Mutating an antibody Fv against a helix-turn-helix regulator

The target was a helix-turn-helix transcriptional regulator from an Acidobacteriota bacterium, possibly just one domain of the full protein.

Target sequence: MKHIQDYYAALLGEFEQVVLLSLLRLGNGTFGAAIRRDIQERIGRELPVSVVYVTLTRMEKKGFVKSYVGEPTKKRGGRRRRHYLIDTPGEHALGRSYRALRRMSEGLEDRLALL

Starting Fv: VH: EVKLHQSGAELVNPGASVKISCKAPGYSVTGFDTEWVKQRPGHGLEWIGEIDNEDGETNYNEKFKDKATFTADTSSNTAYMQLSSLTSDDSAVYYCAKNTIGYWGQGTTVTVSS VL: DIELTQSPSSMYASLGERVTITCKASQDIEKMLNWFQQKPGKSPKTLIYHTEHLGDGVPSRFSGSGSGQDYSLIISSLEFEDMGIYYCLQYSNDVYTFGGGTKLELK

In silico complex, binder last:
Amino acid sequence: MKHIQDYYAALLGEFEQVVLLSLLRLGNGTFGAAIRRDIQERIGRELPVSVVYVTLTRMEKKGFVKSYVGEPTKKRGGRRRRHYLIDTPGEHALGRSYRALRRMSEGLEDRLALL
Amino acid sequence: EVKLHQSGAELVNPGASVKISCKAPGYSVTGFDTEWVKQRPGHGLEWIGEIDNEDGETNYNEKFKDKATFTADTSSNTAYMQLSSLTSDDSAVYYCAKNTIGYWGQGTTVTVSS
Amino acid sequence: DIELTQSPSSMYASLGERVTITCKASQDIEKMLNWFQQKPGKSPKTLIYHTEHLGDGVPSRFSGSGSGQDYSLIISSLEFEDMGIYYCLQYSNDVYTFGGGTKLELK
Repeated sequence: MKHIQDYYAALLGEFEQVVLLSLLRLGNGTFGAAIRRDIQERIGRELPVSVVYVTLTRMEKKGFVKSYVGEPTKKRGGRRRRHYLIDTPGEHALGRSYRALRRMSEGLEDRLALL
Repeated sequence: EVKLHQSGAELVNPGASVKISCKAPGYSVTGFDTEWVKQRPGHGLEWIGEIDNEDGETNYNEKFKDKATFTADTSSNTAYMQLSSLTSDDSAVYYCAKNTIGYWGQGTTVTVSS
Repeated sequence: DIELTQSPSSMYASLGERVTITCKASQDIEKMLNWFQQKPGKSPKTLIYHTEHLGDGVPSRFSGSGSGQDYSLIISSLEFEDMGIYYCLQYSNDVYTFGGGTKLELK
């Protein structure tokens, strides 16, 4: 069903939401290693190095993020770093996903706080 | 909101040293590289250099390599720049920045007494 | 070091006018250029990064373009709060350099 897949492509998966929230926190021009560390610190869970990069690549293909490669610098032994920014479709998708969860949680806040 | 907070203004004697702090409330210093910028009154902006806050690796503008020393302290969650052997030419506002100078601290004014 | 030459060094403009500020690099910088606005007594604020991407909360009347050695910042319709000094920055090699600034004043 093509329109069902289009619907799910318009909604973010749980980890995509987490990555975009980290990108908003760290700011445009951040990089994958920084995003991974932020997520690990906040949710207390170790992540494989590749999971953040795979997720960012997928979101770039969907038009939710953009990236660019910076020039190598002496401090990184000449290695280039990929920088990321959230694009307008990504902001809208994040907003939709956040609001959907908020609306489904209305009236349950006290119970959820006890779980 | 991405914010950087710097230590307060310094009035210092010639020949002394000063240490300026920079931190991002709400997330770890290892979540970014710190860049440092100088602005003298009536002069433009000068890039001093940068530090990878995770591993301590630095890149200095050659002009400042004998003037500035960068450190990052994960236990205090703070990046630092020390300026040594201060002269009147070092009187300036100093900024920290992050994300390829995409976000700026509020600035720290250093005044070297004459 | 890569030299950035901003033009004009200062200008007057009226509310609602289209304003263009240029930054010319001494060599190809591959779009690795940011624009900043600084108001008196304040830290700089990033308007544009990597030639064309708007910074956080920056109004859509600001835009950036360019390639190679030639870059522009455009304010499509000047507003009172746009007065200040504008700087460009290149980061295409291991030494970052700033332009000399452009002071924008109300006519």

The site spanned a helical surface bearing Arg37 and Arg42, a short loop from Gly27 to Phe31, strands carrying Tyr68 and Leu85, and a long loop in which Glu71 precedes the basic Lys74, Lys75, Arg76 and Arg81. Antibody residues are marked HC (heavy chain) or LC (light chain), and unmarked ones belong to the target. Numbering runs sequentially along each chain rather than by an antibody scheme. All structures and outcomes here came from computer prediction, and none was measured at the bench.

The first mutant changed LC serine 92 to proline in CDR-L3, where the serine only grazed Glu71. Checked in silico, it looked like a wash. The proline brushed Glu71 and Pro72. LC Tyr96 gained a hydrogen bond to Glu71 while LC Asp94 lost its salt bridge to Lys74, and the two may have cancelled out. The starting design was kept.

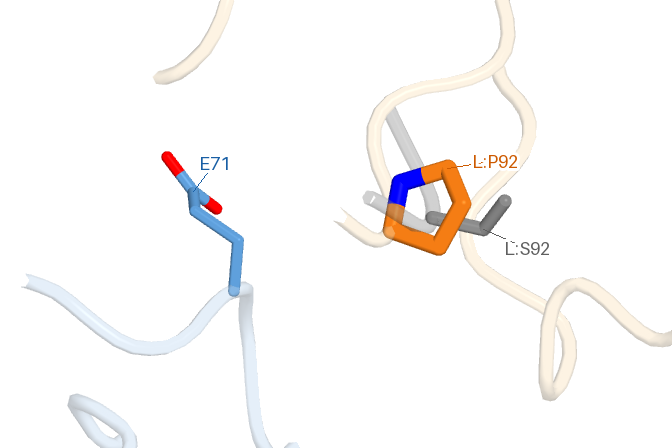
LC serine 92 to proline beside Glu71, with the old side chain in gray, the new one in orange and target residues in blue. Here and below, any dashes link polar atoms that lie close in one sampled model; the description keeps to bonds found in a majority of the models.

Next came HC glycine 26 to alanine, HC serine 28 to arginine and HC glutamate 54 to valine. The glycine's backbone had hydrogen bonded to Arg42, the serine had skimmed Glu41, and the glutamate had formed a salt bridge with Arg37. Predicted binding deteriorated sharply versus the best design so far. The complex could not be modelled reliably, so there were no new contacts to read. Removing an acid and adding a base near two target arginines may have hurt, but no single mutation could be blamed.

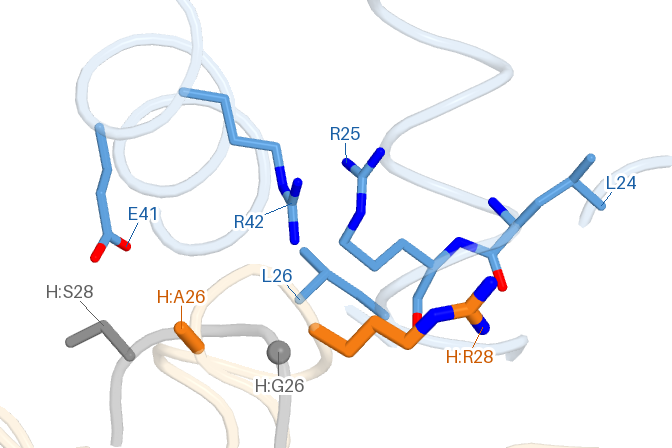
HC serine 28 to arginine and HC glycine 26 to alanine, laid onto the earlier pose near Arg25, Leu26, Glu41 and Arg42.

Another mutant combined HC asparagine 59 to aspartate, HC tyrosine 103 to serine and LC tyrosine 49 to glutamate. The asparagine had lain lightly against Thr73 and Lys74. HC Tyr103 had rested on Gly27 and Asn28, hydrogen bonding to the latter's backbone, and LC Tyr49, a framework residue, had sat against Asn28 and Leu85. This sequence was predicted to bind far more loosely and gave no trustworthy pose. Plausibly, losing both rings left the short loop without support.

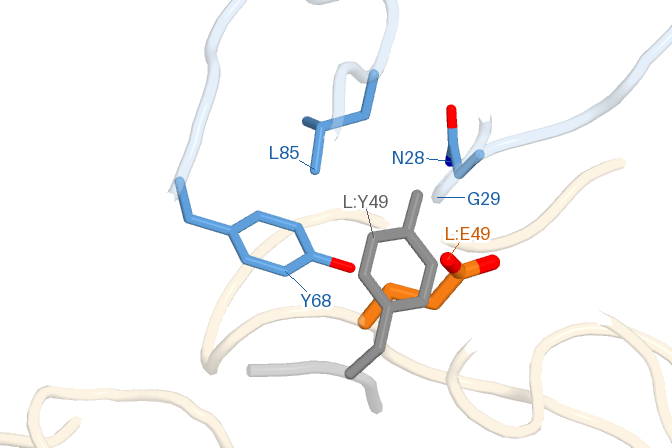
LC tyrosine 49 to glutamate, with Asn28, Gly29, Tyr68 and Leu85.

LC threonine 51 to arginine altered a CDR-L2 residue that had no consistent contact with the target. Given this mutation, predicted binding rose. The arginine made no consistent contact either. Elsewhere, LC His53 settled against Tyr68 and LC Tyr96 hydrogen bonded to Glu71, although HC Glu50 came close to that same acid and the LC Asp56 bond to Asn28 disappeared. The contacts offered no clear explanation, though extra positive charge in the region of Glu71 may have helped. This became the best design so far.

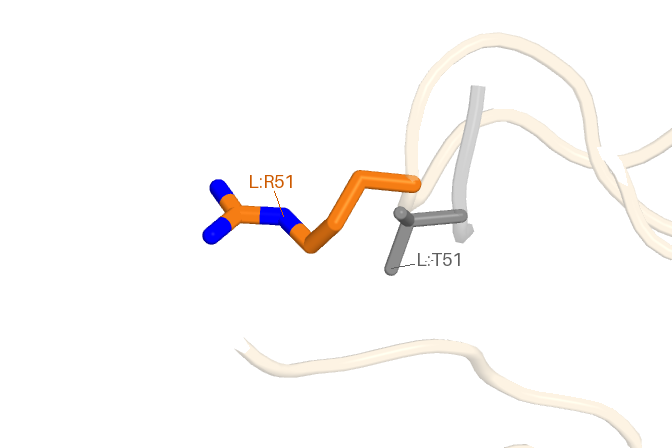
LC threonine 51 to arginine, with no target residue near enough to draw.

On that background, HC aspartate 33 to glutamate was paired with LC tyrosine 96 to alanine. The aspartate had a salt bridge to Arg81, and the tyrosine both leaned on and hydrogen bonded to Glu71. In silico, this looked like a major downgrade. HC Glu33 kept the salt bridge, but LC Ala96 no longer reached the target, and HC Glu54 stopped packing against Arg37. The missing ring was the more obvious suspect, although the longer acid could also have nudged the interface.

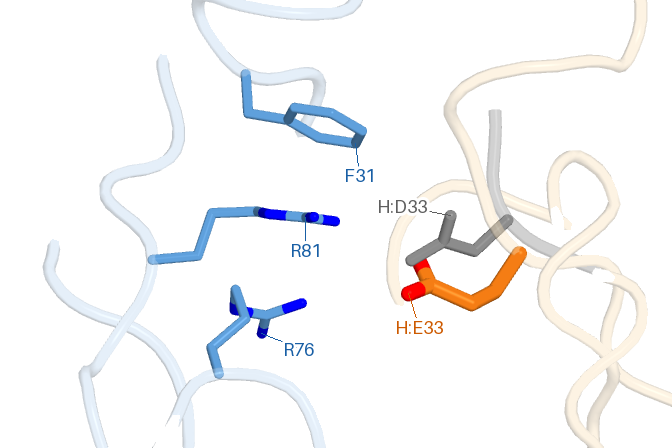
HC aspartate 33 to glutamate, with Phe31, Arg76 and Arg81.

The following mutant carried HC lysine 98 to leucine and LC tyrosine 49 to phenylalanine. The lysine, in CDR-H3, had hydrogen bonded to the backbone of Leu26, and the tyrosine had rested on Asn28. Modelled binding fell well below that of the best design so far, and no dependable pose emerged. Both mutations removed a polar group beside the short loop, which suggested that greasy side chains alone could not hold it.

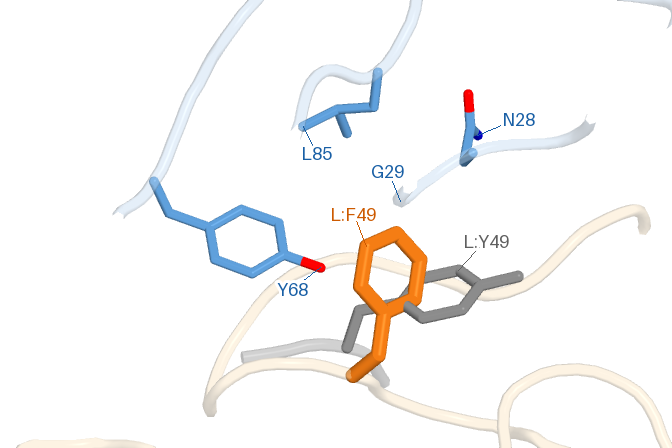
LC tyrosine 49 to phenylalanine, with Asn28, Gly29, Tyr68 and Leu85.

CDR-H2 then received HC glutamate 54 to valine, HC aspartate 55 to glutamine and HC asparagine 59 to aspartate. The glutamate had paired with Arg37 and the aspartate with Lys75, while the asparagine had no regular partner in this design. The sequence was expected to bind much more loosely. The pose shifted, HC Val54 only grazed Arg37, and the other two new residues made no lasting contact. Giving up both salt bridges at once probably unseated the loop from this basic surface.

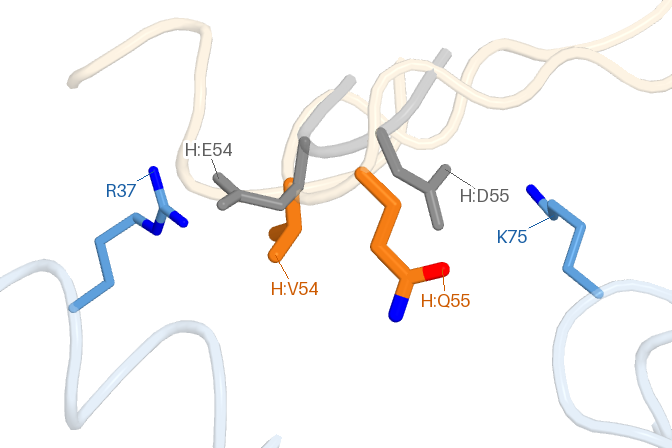
HC glutamate 54 to valine and HC aspartate 55 to glutamine, with Arg37 and Lys75.

HC glycine 26 to serine and HC tyrosine 27 to asparagine were tried along with LC serine 92 to proline. The glycine had supplied the backbone bond to Arg42, the tyrosine had lain across Arg25 and Leu26, and the serine had brushed Pro72. Predicted binding dropped steeply. HC Ser26 lost the bond, HC Asn27 made only glancing contacts along the helices, and LC Pro92 skimmed Glu71 and Pro72. Since the proline alone had been neutral in the starting design, the CDR-H1 pair seemed the likelier cause.

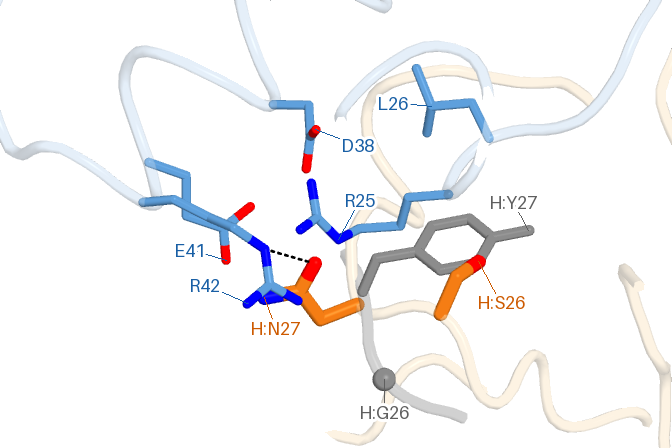
HC tyrosine 27 to asparagine and HC glycine 26 to serine, with Arg25, Leu26, Asp38, Glu41 and Arg42.

Next were HC glutamate 54 to aspartate, LC glutamate 30 to lysine and LC methionine 32 to tyrosine. The glutamates had formed salt bridges with Arg37 and Arg80 respectively, and the methionine had touched Gly70 and Arg80. Computationally, this looked like an even trade. HC Asp54 kept its bridge, LC Lys30 paired with Glu71 instead of Arg80, and LC Tyr32 covered Tyr68, Gly70 and Glu71 while bonding to the Val69 backbone. LC His53 lost its contact with Tyr68, so gains may simply have offset losses. The mutations were not carried forward.

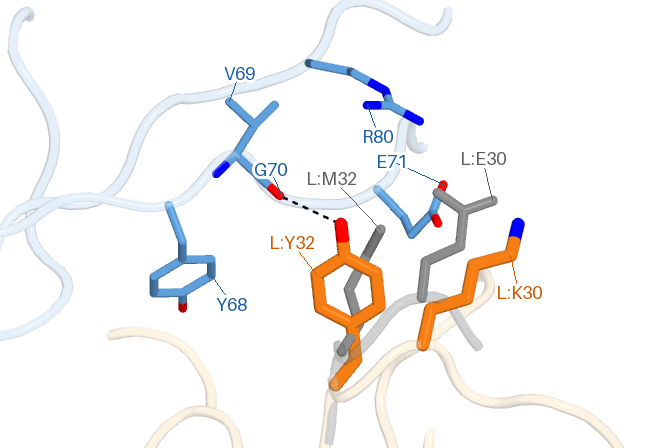
LC methionine 32 to tyrosine and LC glutamate 30 to lysine, with Tyr68, Val69, Gly70, Glu71 and Arg80.

Another mutant brought together HC asparagine 99 to serine, HC tyrosine 103 to arginine and LC tyrosine 96 to histidine. The asparagine had hydrogen bonded along the backbone of Leu26, Gly27 and Asn28. HC Tyr103 had held Gly27 and Asn28, and LC Tyr96 had held Glu71. Computed binding deteriorated badly versus the best design so far, with no credible complex to inspect. Serine is shorter than asparagine and lacks its amide, so it probably could not reproduce that network, though either tyrosine may have mattered as much.

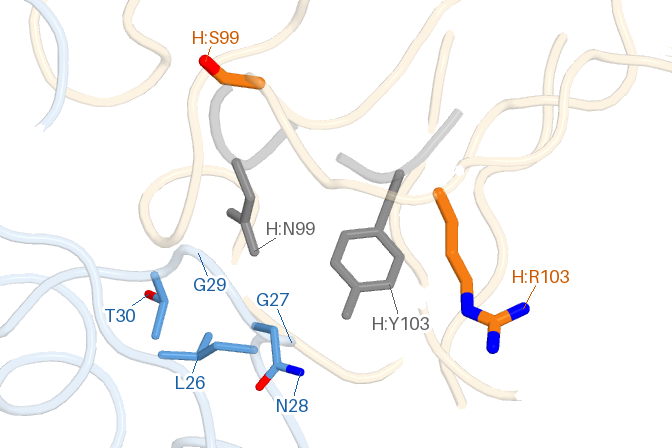
HC asparagine 99 to serine and HC tyrosine 103 to arginine, with the target stretch from Leu26 to Thr30.

HC aspartate 55 to asparagine then came with LC histidine 53 to tyrosine. The aspartate had bridged to Lys75, and the histidine had sat on Tyr68 and Leu85. This sequence was predicted to bind more tightly. HC Asn55 gave up the bridge, but LC Tyr53 spread across Lys66, Tyr68 and Leu85. HC Asp33 also gained a salt bridge to Arg76 and packing with Lys75, and HC Glu50 bonded to Thr73. The larger ring may have suited the strand surface while neighboring acids took over the basic loop, though neither mutation was tested alone. Both joined the best design so far.

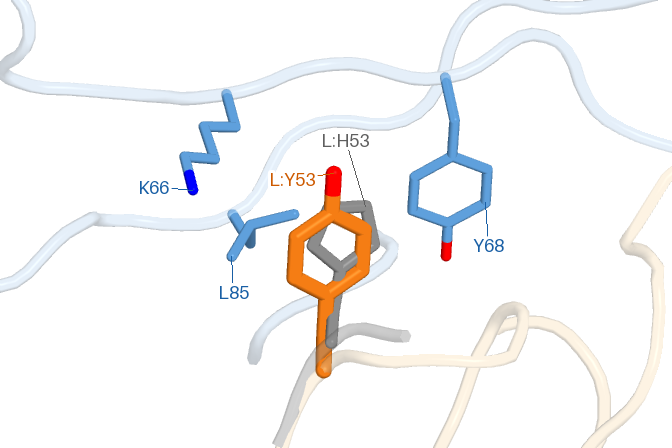
LC histidine 53 to tyrosine, with Lys66, Tyr68 and Leu85.

From there, a mutant introduced HC serine 28 to tryptophan, HC threonine 100 to lysine and LC serine 92 to lysine. The old residues had only lightly touched Glu41, Glu71 with His83, and Pro72, respectively. Binding was predicted to drop heavily. Locally things looked reasonable: HC Trp28 packed and hydrogen bonded with Glu41, HC Lys100 formed a salt bridge with Glu71, and LC Lys92 brushed it. However, HC Asp33 came away from Phe31 and Lys75, and HC Glu50 from Thr73. The new contacts did not account for the loss, but added bulk and positive charge near a basic loop might have.

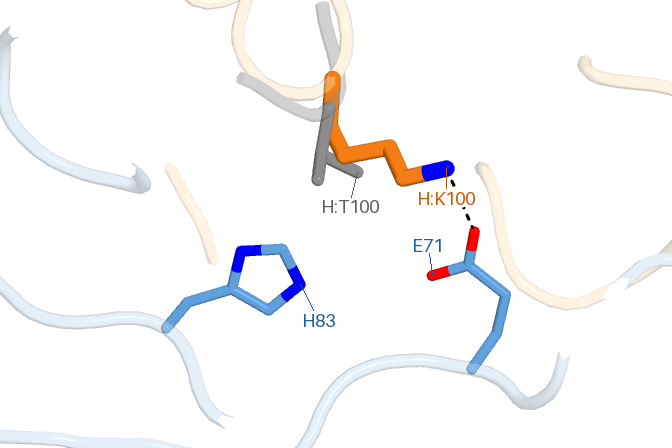
HC threonine 100 to lysine, with Glu71 and His83.

HC threonine 30 to tryptophan, LC methionine 32 to glutamine and LC tyrosine 49 to glutamate followed. The threonine's backbone had bonded to Arg37 and the methionine had touched Gly70. The tyrosine by now hydrogen bonded to Asn28 and lay against Asn28, Tyr68 and Leu85. In silico, this looked like a severe step down. HC Trp30 leaned on Arg37 without the backbone bond, LC Gln32 moved onto Glu71, and LC Glu49 kept only faint contacts. A glutamate probably could not fill the ring's place between loop and strands, although the lost backbone bond may also have counted.

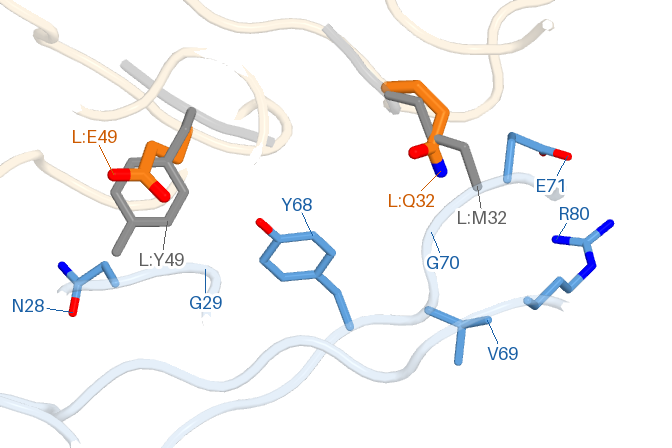
LC tyrosine 49 to glutamate and LC methionine 32 to glutamine, with Asn28, Gly29, Tyr68 through Glu71, and Arg80.

The next mutant changed HC glycine 31, HC threonine 100 and HC tyrosine 103 each to methionine. The glycine had skimmed Leu26, Thr30 and Ala34, the threonine had skimmed Glu71 and His83, and the tyrosine had held Gly27 and the Asn28 backbone. Modelled binding worsened greatly against the best design so far. HC Met31 packed into Leu26, Ala34, Arg37 and Asp38, and HC Met100 against Tyr68, Glu71 and His83, but HC Met103 lost touch with the target. HC Asn99 also lost its bond to Leu26, and HC Asp52 its bridge to Arg81. The added packing apparently could not replace those polar anchors.

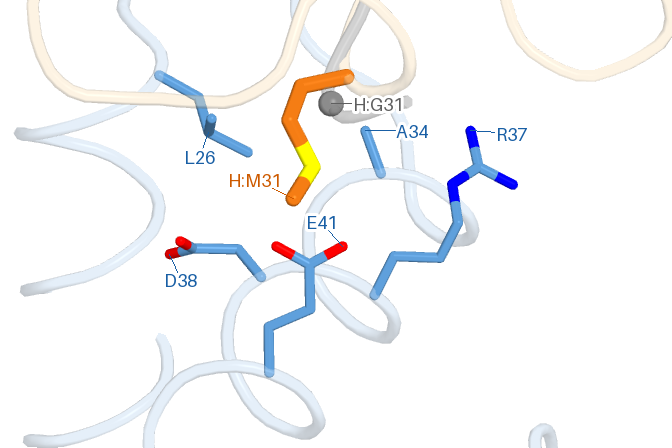
HC glycine 31 to methionine, with Leu26, Ala34, Arg37, Asp38 and Glu41.

HC glycine 31 to serine, HC threonine 100 to glutamate and LC leucine 33 to lysine were then combined. The glycine and threonine had the same light contacts as before, and the leucine had no stable ones. With these mutations, predicted binding rose. HC Ser31 fitted against Ala34, LC Lys33 formed a salt bridge with Glu71, and HC Glu100 hydrogen bonded to the Glu71 backbone despite the like charges. HC Asp52 gained a bridge to Arg76, and HC Asn55 a bond to the Lys75 backbone. The lysine may have made the neighboring acids tolerable, but credit could not be divided among the mutations. All were kept.

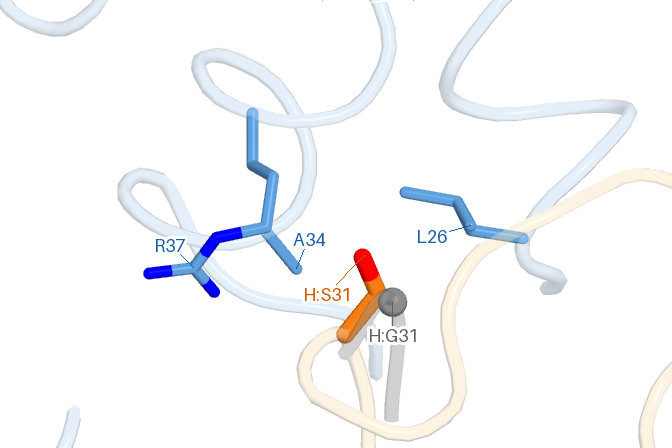
HC glycine 31 to serine, with Leu26, Ala34 and Arg37.

That mutant was the best overall, with a confidently modelled interface and far better predicted binding than the start. It carried HC Ser31, HC Asn55, HC Glu100, LC Lys33, LC Arg51 and LC Tyr53, and in this model LC Arg51 also reached Glu71 with a salt bridge.

Final Fv: VH: EVKLHQSGAELVNPGASVKISCKAPGYSVTSFDTEWVKQRPGHGLEWIGEIDNENGETNYNEKFKDKATFTADTSSNTAYMQLSSLTSDDSAVYYCAKNEIGYWGQGTTVTVSS VL: DIELTQSPSSMYASLGERVTITCKASQDIEKMKNWFQQKPGKSPKTLIYHREYLGDGVPSRFSGSGSGQDYSLIISSLEFEDMGIYYCLQYSNDVYTFGGGTKLELK

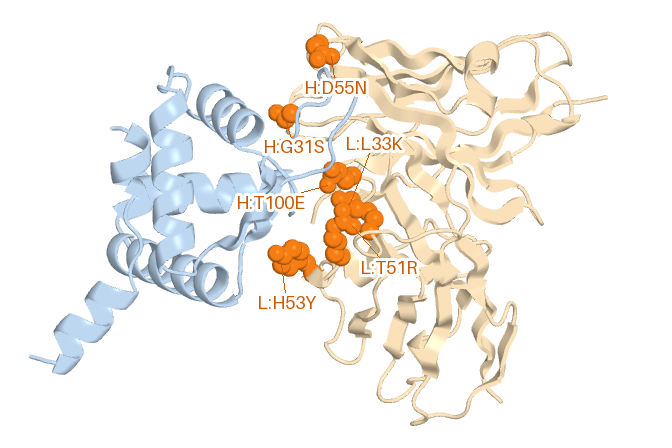
The whole final complex, with the target in pale blue, the Fv in pale orange and the side chains that differ from the start as orange spheres.

Taken together, the predictions favored charge matched to each patch. Acids at HC 33, 50 and 52 met Lys75, Arg76 and Arg81, and an acid of either length at HC 54 met Arg37, while HC 55 could be a neutral asparagine. Glu71 was best served by bases at LC 33 and 51, and lysines placed at LC 30 or HC 100 paired with it without any overall gain in those mutants.

The models also favored polar side chains on the short loop's backbone (HC Lys98, HC Asn99 and HC Tyr103) and tyrosines at LC 49 and 53 over Tyr68 and its neighbors. Against the helices, they favored keeping HC Gly26, HC Tyr27 and HC Thr30, with a small residue at HC 31. The changes to avoid, with the caveat that all were tested in combination, were replacing the interface tyrosines (including LC Tyr96), removing the acid at HC 54, and adding bulk for extra packing at the expense of existing hydrogen bonds.